# Reading a nanobody interface on ribulose-phosphate 3-epimerase

The surface covered by this nanobody is a patch of loops, strands and helices where lysines and aspartates lie among nonpolar side chains. It belongs to the target, ribulose-phosphate 3-epimerase from Rickettsiales.

Target sequence: MILISPSLLSANFLNLEKEIILLQDSGADMLHLDIMDGHFVPNLTFGSDMVKAIKDKTKLPLDVHLMINQPENWLKHYANSGADIITIHPESTKHLSRTISQIKELGIKAGVALLPTTNTDILEYILDQIDLILVMSVNPGFGGQKFMDNQLPKIAKLANIILNKNIILAVDGGINNETAKLCVANGANMLISGNYIFSGNYQERIDNLKQAKI

Starting nanobody (VHH): QVQLVETGGGLVQTGGSLRLSCKASGRTFEIVAVGWFRQAPGKERDFVAKIYWGSPFDTYADSVKGRFTISRDNASNMVYLLMNNLKPEDTAVYYCAAGPNNREGLVRPEGYDYWGQGTQVTVSS

Predicted starting complex, target first:
Amino acid sequence: MILISPSLLSANFLNLEKEIILLQDSGADMLHLDIMDGHFVPNLTFGSDMVKAIKDKTKLPLDVHLMINQPENWLKHYANSGADIITIHPESTKHLSRTISQIKELGIKAGVALLPTTNTDILEYILDQIDLILVMSVNPGFGGQKFMDNQLPKIAKLANIILNKNIILAVDGGINNETAKLCVANGANMLISGNYIFSGNYQERIDNLKQAKI
Amino acid sequence: QVQLVETGGGLVQTGGSLRLSCKASGRTFEIVAVGWFRQAPGKERDFVAKIYWGSPFDTYADSVKGRFTISRDNASNMVYLLMNNLKPEDTAVYYCAAGPNNREGLVRPEGYDYWGQGTQVTVSS
Repeated sequence: MILISPSLLSANFLNLEKEIILLQDSGADMLHLDIMDGHFVPNLTFGSDMVKAIKDKTKLPLDVHLMINQPENWLKHYANSGADIITIHPESTKHLSRTISQIKELGIKAGVALLPTTNTDILEYILDQIDLILVMSVNPGFGGQKFMDNQLPKIAKLANIILNKNIILAVDGGINNETAKLCVANGANMLISGNYIFSGNYQERIDNLKQAKI
Repeated sequence: QVQLVETGGGLVQTGGSLRLSCKASGRTFEIVAVGWFRQAPGKERDFVAKIYWGSPFDTYADSVKGRFTISRDNASNMVYLLMNNLKPEDTAVYYCAAGPNNREGLVRPEGYDYWGQGTQVTVSS
């Protein structure tokens, strides 16, 4: 089964409640929330109060992606706001294993996001701690970028590494009808998509992504 | 209002299996997620597992991962907890809980508005 998590980065923020309801009614499985601090990535988005407001308006689980320095200082804020997954970057903390443990102690699924250049070896000693691996197929910070084909071998390698483990393999960046097929063929089982979904009929676009499996 | 009724508890030997059922009735369209909790004598209610009503997303406490499976049948308003490889420390009253939404992360009792009366599970050595 392929999980679809639309990225609200591409939504119309002036009409966010309506956007969220339409995504839920269109067959989205989760909502993807990008938290950016202007330091880890060259953009600013929103914080835990927005996550809380979104949680109050949806029946979907929240997939929170922290692109912030020192995320260990903010875990309780996002947990209390209704995060169901908290995904962090190894580069954002000196204490990856400890931070992952803190997320799990809050009763939340823990994810690790890999930048395009991040080596999969970083995961070797934490595979039993994590629930999700997120492969960034663009440089994080902005929507609408093109998928980086050089991430396909990384996805395939990760699919093999996590074989028979209960770990979600997610991909974010440049996901459309065609790149979704490539990701799924290489073992991805969760797709984060923004511009592709929001620039067309939401249900049709989500259905197309769900049909990407081979 | 949502009403929840648990069934399927009982006495079982170590290594055995049980399947708990939770029937939801009333305003079931309000349900966002259903959780199972357990309470041993003299202890607080501990999270066991949860499942979203409108998503395949589920979560387990670390102590039960790989042994317990939560599932749902929305057509019949049922949630199940299949418990395999039971251990004496799994002995508790098991509660089904349903919540419309809660910022407490749905792994804590405070995240749930509706509760069943509980069903006893006893695992003998």

All structures and binding changes here are computed from modelled interfaces, not measured. Numbering runs sequentially along each chain and follows no antibody scheme. Each step makes one or more replacements in the current lead, the best binder design so far.

## CDR3 and the neighbouring loops

Glu104 in CDR3 has no lasting contact with the target. What does p.Glu104Pro do to the starting design?

The replacement is predicted to be advantageous, and this variant becomes the current lead. Pro104 rests against target Asn80. Proline restricts the backbone, so it may steady the loop as well as supply a small packing surface.

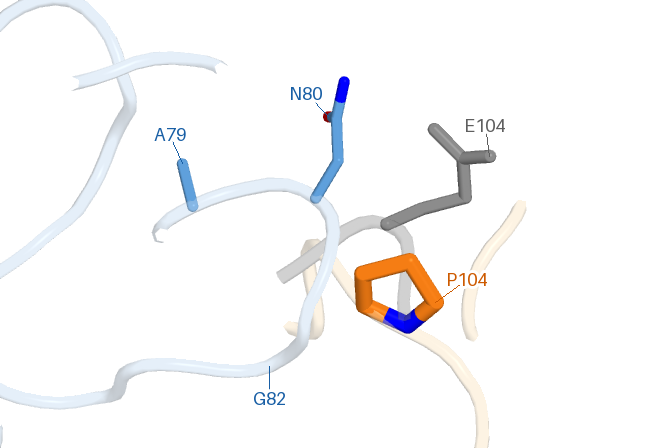
The p.Glu104Pro site, with the old side chain in gray, the new one in orange, and target Ala79, Asn80 and Gly82 in blue. These views use one predicted model apiece and draw its polar contacts as dashes; only those that persist from model to model count as bonds in the text.

Phe29 hydrogen-bonds through its backbone to target Lys59, Lys50 forms a salt bridge with target Asp84, and Pro56 lies against target Met1, Leu3 and Asp29. How does p.Phe29Tyr/p.Lys50Glu/p.Pro56Asn fare?

It is predicted to be severely damaging, and the binder can no longer be placed reliably. Glutamate would plausibly repel target Asp84, and asparagine is a poor match for a nonpolar patch, but this step cannot separate those effects.

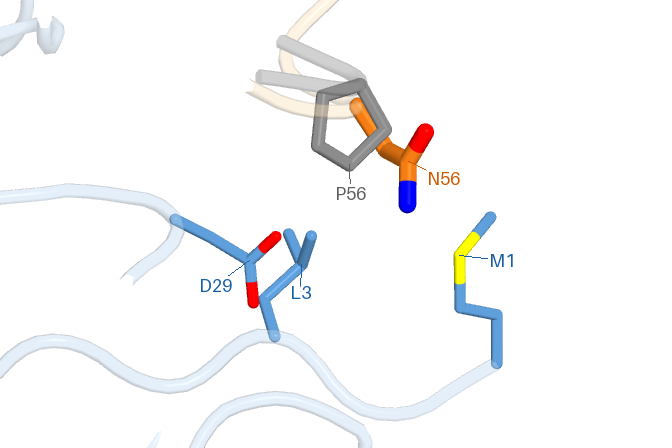
The p.Pro56Asn site beside target Met1, Leu3 and Asp29.

## CDR2 near target Pro61 and Lys109

Asp58 makes a backbone hydrogen bond to target Lys109. What follows from p.Asp58Thr?

This step is predicted to be damaging, so the current lead stays. Thr58 keeps the backbone bond, which suggests that the cost lies in removing a negative charge near the target lysine.

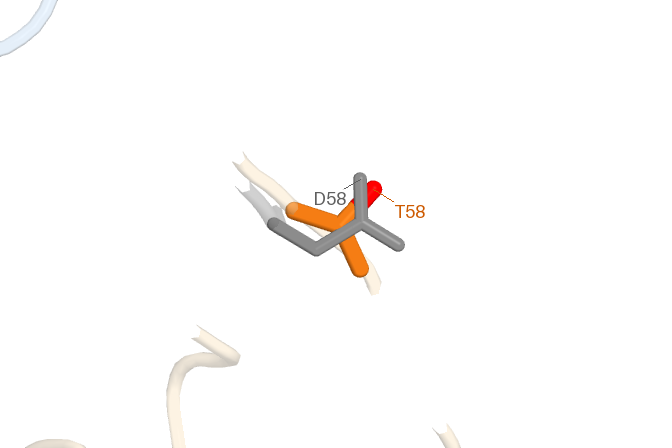
The p.Asp58Thr site, with no target residue near enough to draw.

Tyr52 hydrogen-bonds to target Lys55 and Asp84 and lies against Lys59, Leu60, Pro61 and Asp84. Ser55 bonds to the backbone of target Asp29 and touches Pro61, while Phe57 covers target Met30, Pro61, Asp84, Ile85 and Lys109. What happens with p.Tyr52Leu/p.Ser55Gly/p.Phe57Val?

The combination is predicted to be highly damaging. No dependable bound arrangement emerges, probably because two aromatic rings and two hydrogen-bonding hydroxyls disappear together.

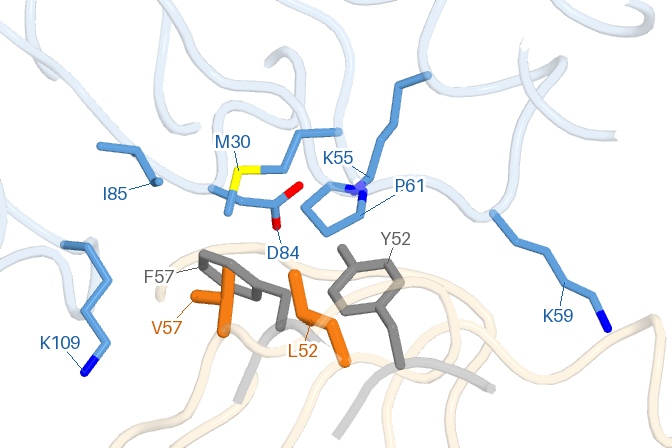
The p.Phe57Val/p.Tyr52Leu sites among target Met30, Lys55, Lys59, Pro61, Asp84, Ile85 and Lys109.

## Around target Lys59 and Lys109

Val32 leans on target Lys59, Gly54 grazes target Leu60, and Gly105 has no consistent partner. What is the effect of p.Val32Ile/p.Gly54Val/p.Gly105Ala?

Together they are predicted to be advantageous, and all three enter the current lead. Ile32 and Val54 both sit against target Lys59, while Ala105 brushes target Ala79 and Leu106. The long hydrocarbon stem of lysine may welcome the added nonpolar bulk, though no single replacement can take the credit.

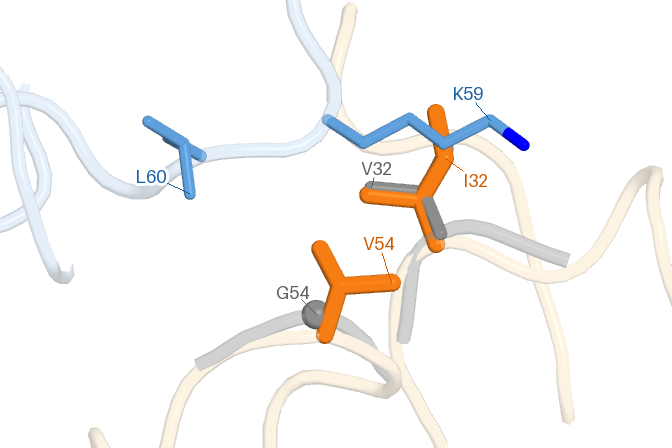
The p.Gly54Val/p.Val32Ile sites with target Lys59 and Leu60.

The current lead still has Asp58, with its backbone bond to target Lys109. How does the nonpolar replacement p.Asp58Ile compare?

Isoleucine is predicted to be damaging and is not kept. The backbone bond again survives. Threonine and isoleucine are both uncharged and branched close to the backbone, so lost charge, awkward shape or both could explain the two results.

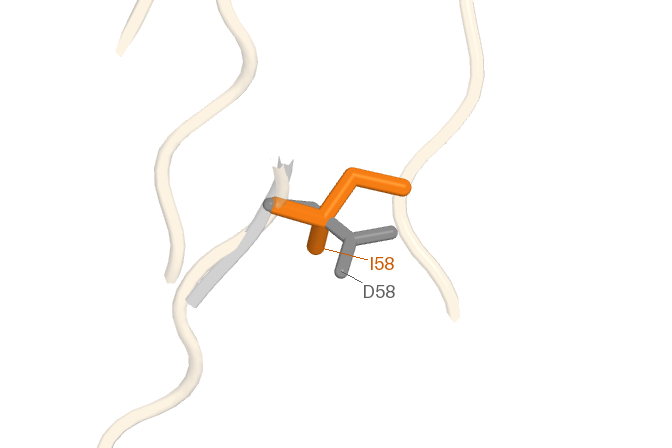
The p.Asp58Ile site, with no target residue within drawing range.

Phe29 in CDR1 reaches target Lys59 through a backbone hydrogen bond. What does p.Phe29Tyr do by itself?

It is predicted to be tolerated, with an essentially neutral effect, and the current lead retains phenylalanine. Tyr29 makes the same bond, which presumably has no use for the added hydroxyl. Elsewhere, binder Arg103 comes near the similarly charged target Lys52, and binder Val107 loses contact with target Gly107.

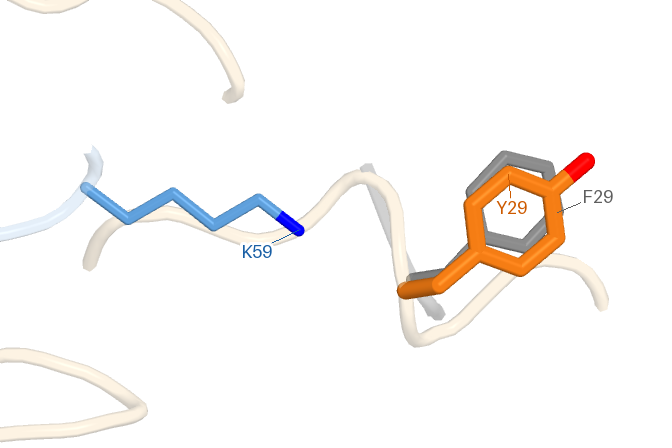
The p.Phe29Tyr site next to target Lys59.

Val54 rests on target Lys59, Asp58 has its backbone bond to target Lys109, and Asn101 just reaches target Lys55. Where does p.Val54Asn/p.Asp58Thr/p.Asn101Lys leave the design?

The set is predicted to be damaging and is dropped. Asn54 only skims target Lys59 and Leu60, Thr58 keeps the backbone bond, and Lys101 finds no stable partner. Thr58 is already unfavorable alone, and looser packing at position 54 may add to the cost.

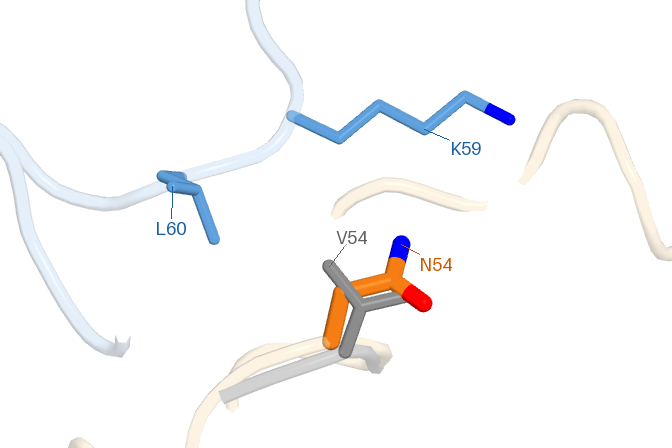
The p.Val54Asn site beside target Lys59 and Leu60.

## The patch around target Asp29, Pro61 and Asp84

Tyr52 links target Lys55 and Asp84, Ser55 bonds to the backbone of target Asp29, and Phe57 covers the patch around target Met30 and Ile85. What comes of p.Tyr52Leu/p.Ser55Arg/p.Phe57Leu?

The result is predicted to be strongly damaging, with no trustworthy placement of the binder. Leucine is nonpolar but probably cannot stand in for a flat ring, and arginine may be too large for the serine's space.

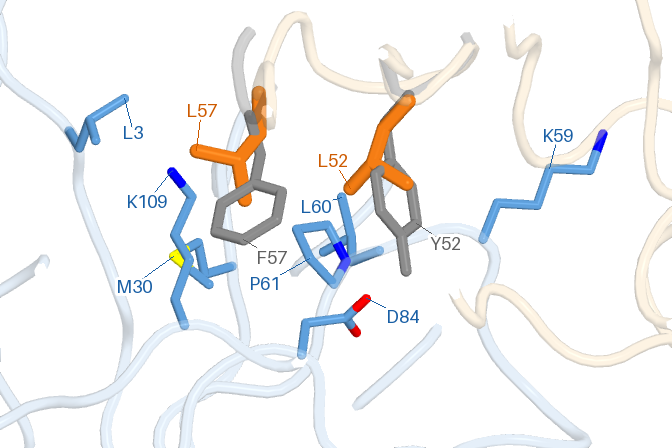
The p.Tyr52Leu/p.Phe57Leu sites overlaid on the earlier design's pose, with target Leu3, Met30, Lys59, Leu60, Pro61, Asp84 and Lys109.

Ile32 touches target Lys59, while Tyr52 and Phe57 both meet target Pro61 and Asp84. How does the interface respond to p.Ile32Tyr/p.Tyr52Phe/p.Phe57Gly?

This step is predicted to be severely damaging and leaves the binding geometry uncertain. Phe52 lacks the tyrosine hydroxyl, Gly57 has no side chain, and Tyr32 may crowd its site. Any of these could contribute.

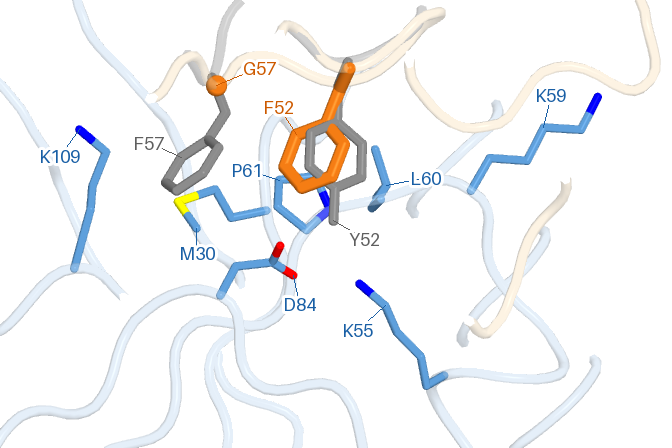
The p.Tyr52Phe/p.Phe57Gly sites overlaid on the earlier design's pose, with target Met30, Lys55, Lys59, Leu60, Pro61, Asp84 and Lys109.

Tyr52 hydrogen-bonds to target Lys55 and Asp84 while lying along the target loop from Lys59 to Pro61. What does a different polar ring, p.Tyr52His, bring?

Even alone, it is predicted to be highly damaging. His52 retains only the packing against target Pro61, although binder Ser55 gains some against target Asp29. Histidine is probably too short to reach the tyrosine's hydrogen-bond partners.

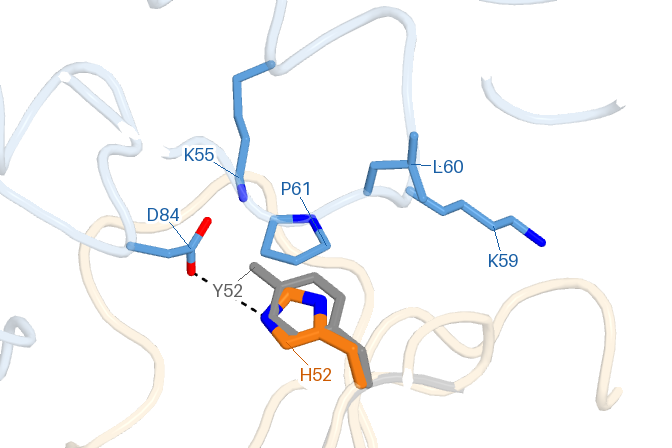
The p.Tyr52His site with target Lys55, Lys59, Leu60, Pro61 and Asp84.

Ser55 bonds to the backbone of target Asp29 and sits against target Pro61. What is the outcome of p.Ser55Asn?

Asparagine here is predicted to be strongly damaging, and the complex cannot be modelled with confidence. It can form hydrogen bonds too, so the likely difficulty is fitting a larger amide where a small hydroxyl meets the target backbone.

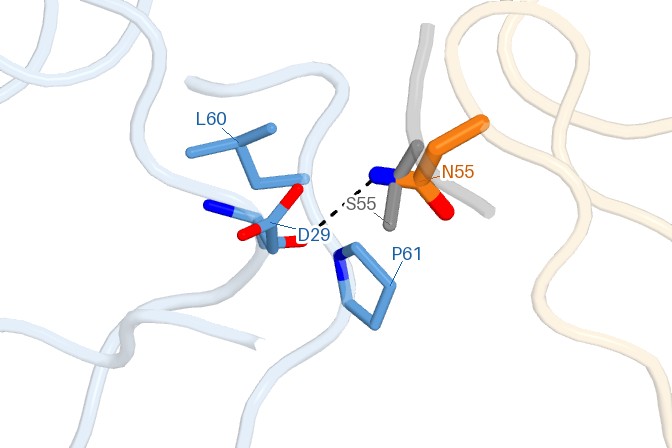
The p.Ser55Asn site near target Asp29, Leu60 and Pro61.

The partners of Tyr52 include target Lys55, Lys59 and Asp84. How does a negative charge, introduced by p.Tyr52Glu, fare among them?

It is predicted to be severely damaging, and no reliable complex results. Glutamate might attract the lysines, but it gives up the ring's packing and would probably repel target Asp84.

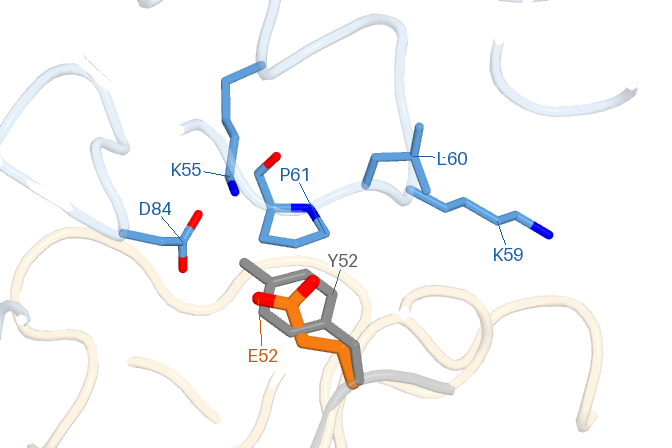
The p.Tyr52Glu site overlaid on the earlier design's pose, with target Lys55, Lys59, Leu60, Pro61 and Asp84.

## Across the three CDR loops

Target Lys59 meets both the backbone of binder Phe29 and the side chain of binder Ile32, while binder Pro104 rests on target Asn80. What does p.Phe29Ser/p.Ile32Val/p.Pro104Gly do?

These smaller residues are predicted to be damaging as a group and are not adopted. Ser29 and Val32 preserve the contacts with target Lys59, but Gly104 has no lasting contact. Lost proline packing and a more flexible CDR3 are plausible causes, though neither is isolated here.

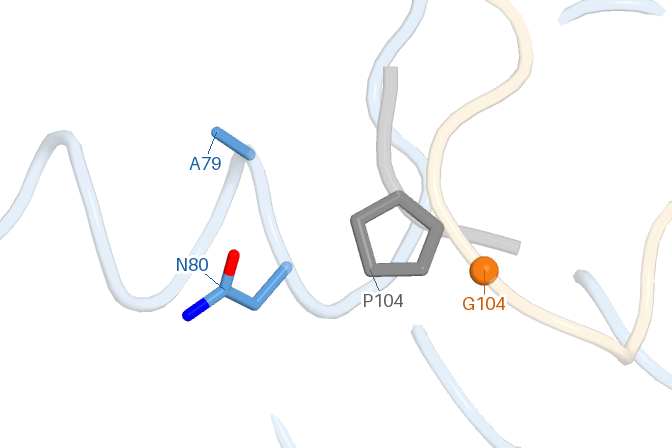
The p.Pro104Gly site beside target Ala79 and Asn80.

Ser55 bonds to target Asp29, Pro56 touches target Met1 and Asp29, and Phe57 spans the patch around target Met30 and Pro61. What follows from p.Ser55Asn/p.Pro56Lys/p.Phe57Met?

The trio is predicted to be highly damaging, leaving the binder without a credible position. Asn55 alone has a similar effect, so this step says little about Lys56 or Met57 individually.

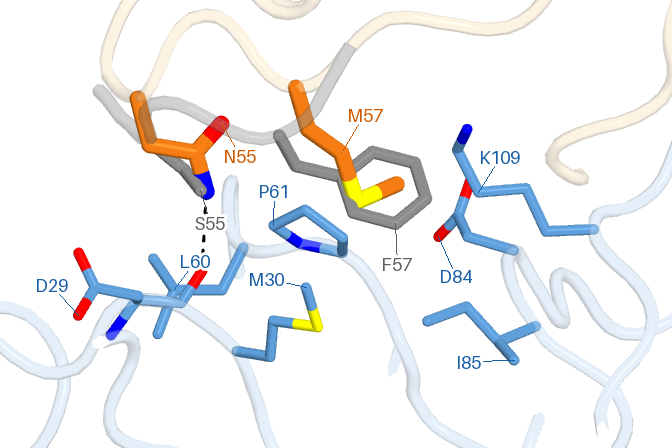
The p.Phe57Met/p.Ser55Asn sites among target Asp29, Met30, Leu60, Pro61, Asp84, Ile85 and Lys109.

Pro100 in CDR3 makes no sustained contact with the target. What happens with p.Pro100Val?

Valine is predicted to be advantageous and joins the current lead. Val100 has no regular partner either, but binder Asn102 now lies against target Lys55 and hydrogen-bonds to the backbone of target Thr58. Releasing the proline's constraint may let the loop settle closer to the target.

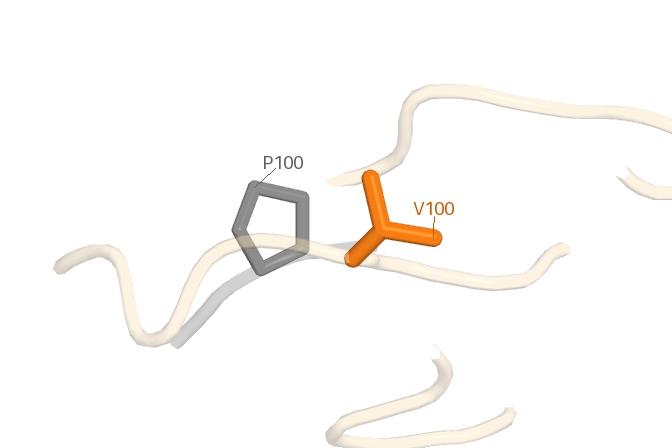
The p.Pro100Val site, with no target residue close enough to show.

Neither Glu30 nor Asn101 holds a stable target contact in the current lead, and Arg103 only brushes target Lys55. How does p.Glu30Asp/p.Asn101Lys/p.Arg103Ser compare?

The combination is predicted to be advantageous and is carried forward. Asp30 and Lys101 remain without steady partners, and Ser103 touches target Lys55 only lightly, so the contacts do not explain the gain.

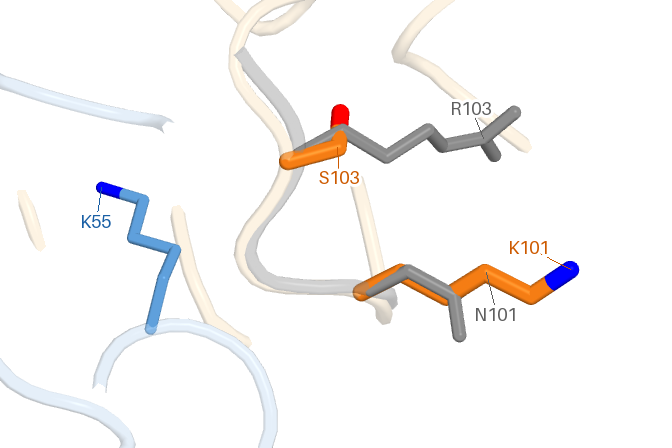
The p.Arg103Ser/p.Asn101Lys sites with target Lys55.

## The whole interface

The best design overall carries p.Glu30Asp/p.Val32Ile/p.Gly54Val/p.Pro100Val/p.Asn101Lys/p.Arg103Ser/p.Glu104Pro/p.Gly105Ala. Relative to the start, this set is predicted to be strongly advantageous, and the interface is modelled with confidence.

Final nanobody: QVQLVETGGGLVQTGGSLRLSCKASGRTFDIIAVGWFRQAPGKERDFVAKIYWVSPFDTYADSVKGRFTISRDNASNMVYLLMNNLKPEDTAVYYCAAGVKNSPALVRPEGYDYWGQGTQVTVSS

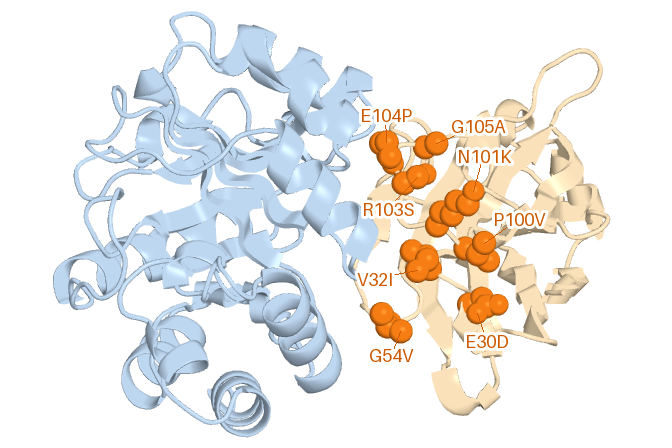
The final complex, with the target in pale blue, the binder in pale orange, and side chains that differ from the start as orange spheres.

The predictions favor keeping the original CDR2 core. Binder Tyr52 supplies a ring for the target loop from Lys59 to Pro61, plus hydrogen bonds to target Lys55 and Asp84. Position 55 suits a small hydroxyl that can reach the backbone of target Asp29. Phe57 on the patch around target Met30, Pro56 against target Met1 and Leu3, and Lys50 paired with target Asp84 also appear worth keeping, although each is replaced only in combination. Position 58 favors aspartate, which forms a salt bridge with target Lys109 in the final model.

Around that core, the predictions favor modest nonpolar side chains at binder positions 32 and 54, against target Lys59, though that evidence comes from grouped replacements. In CDR3 they favor proline at 104, against target Asn80 and Gly82, and valine at 100, which seems to help binder Asn102 reach the target. Position 29 works through its backbone and accepts tyrosine. The changes to avoid are shortening or charging Tyr52, enlarging Ser55, stripping the CDR2 aromatic rings, trading Asp58 for an uncharged branched residue, and placing an acid opposite target Asp84.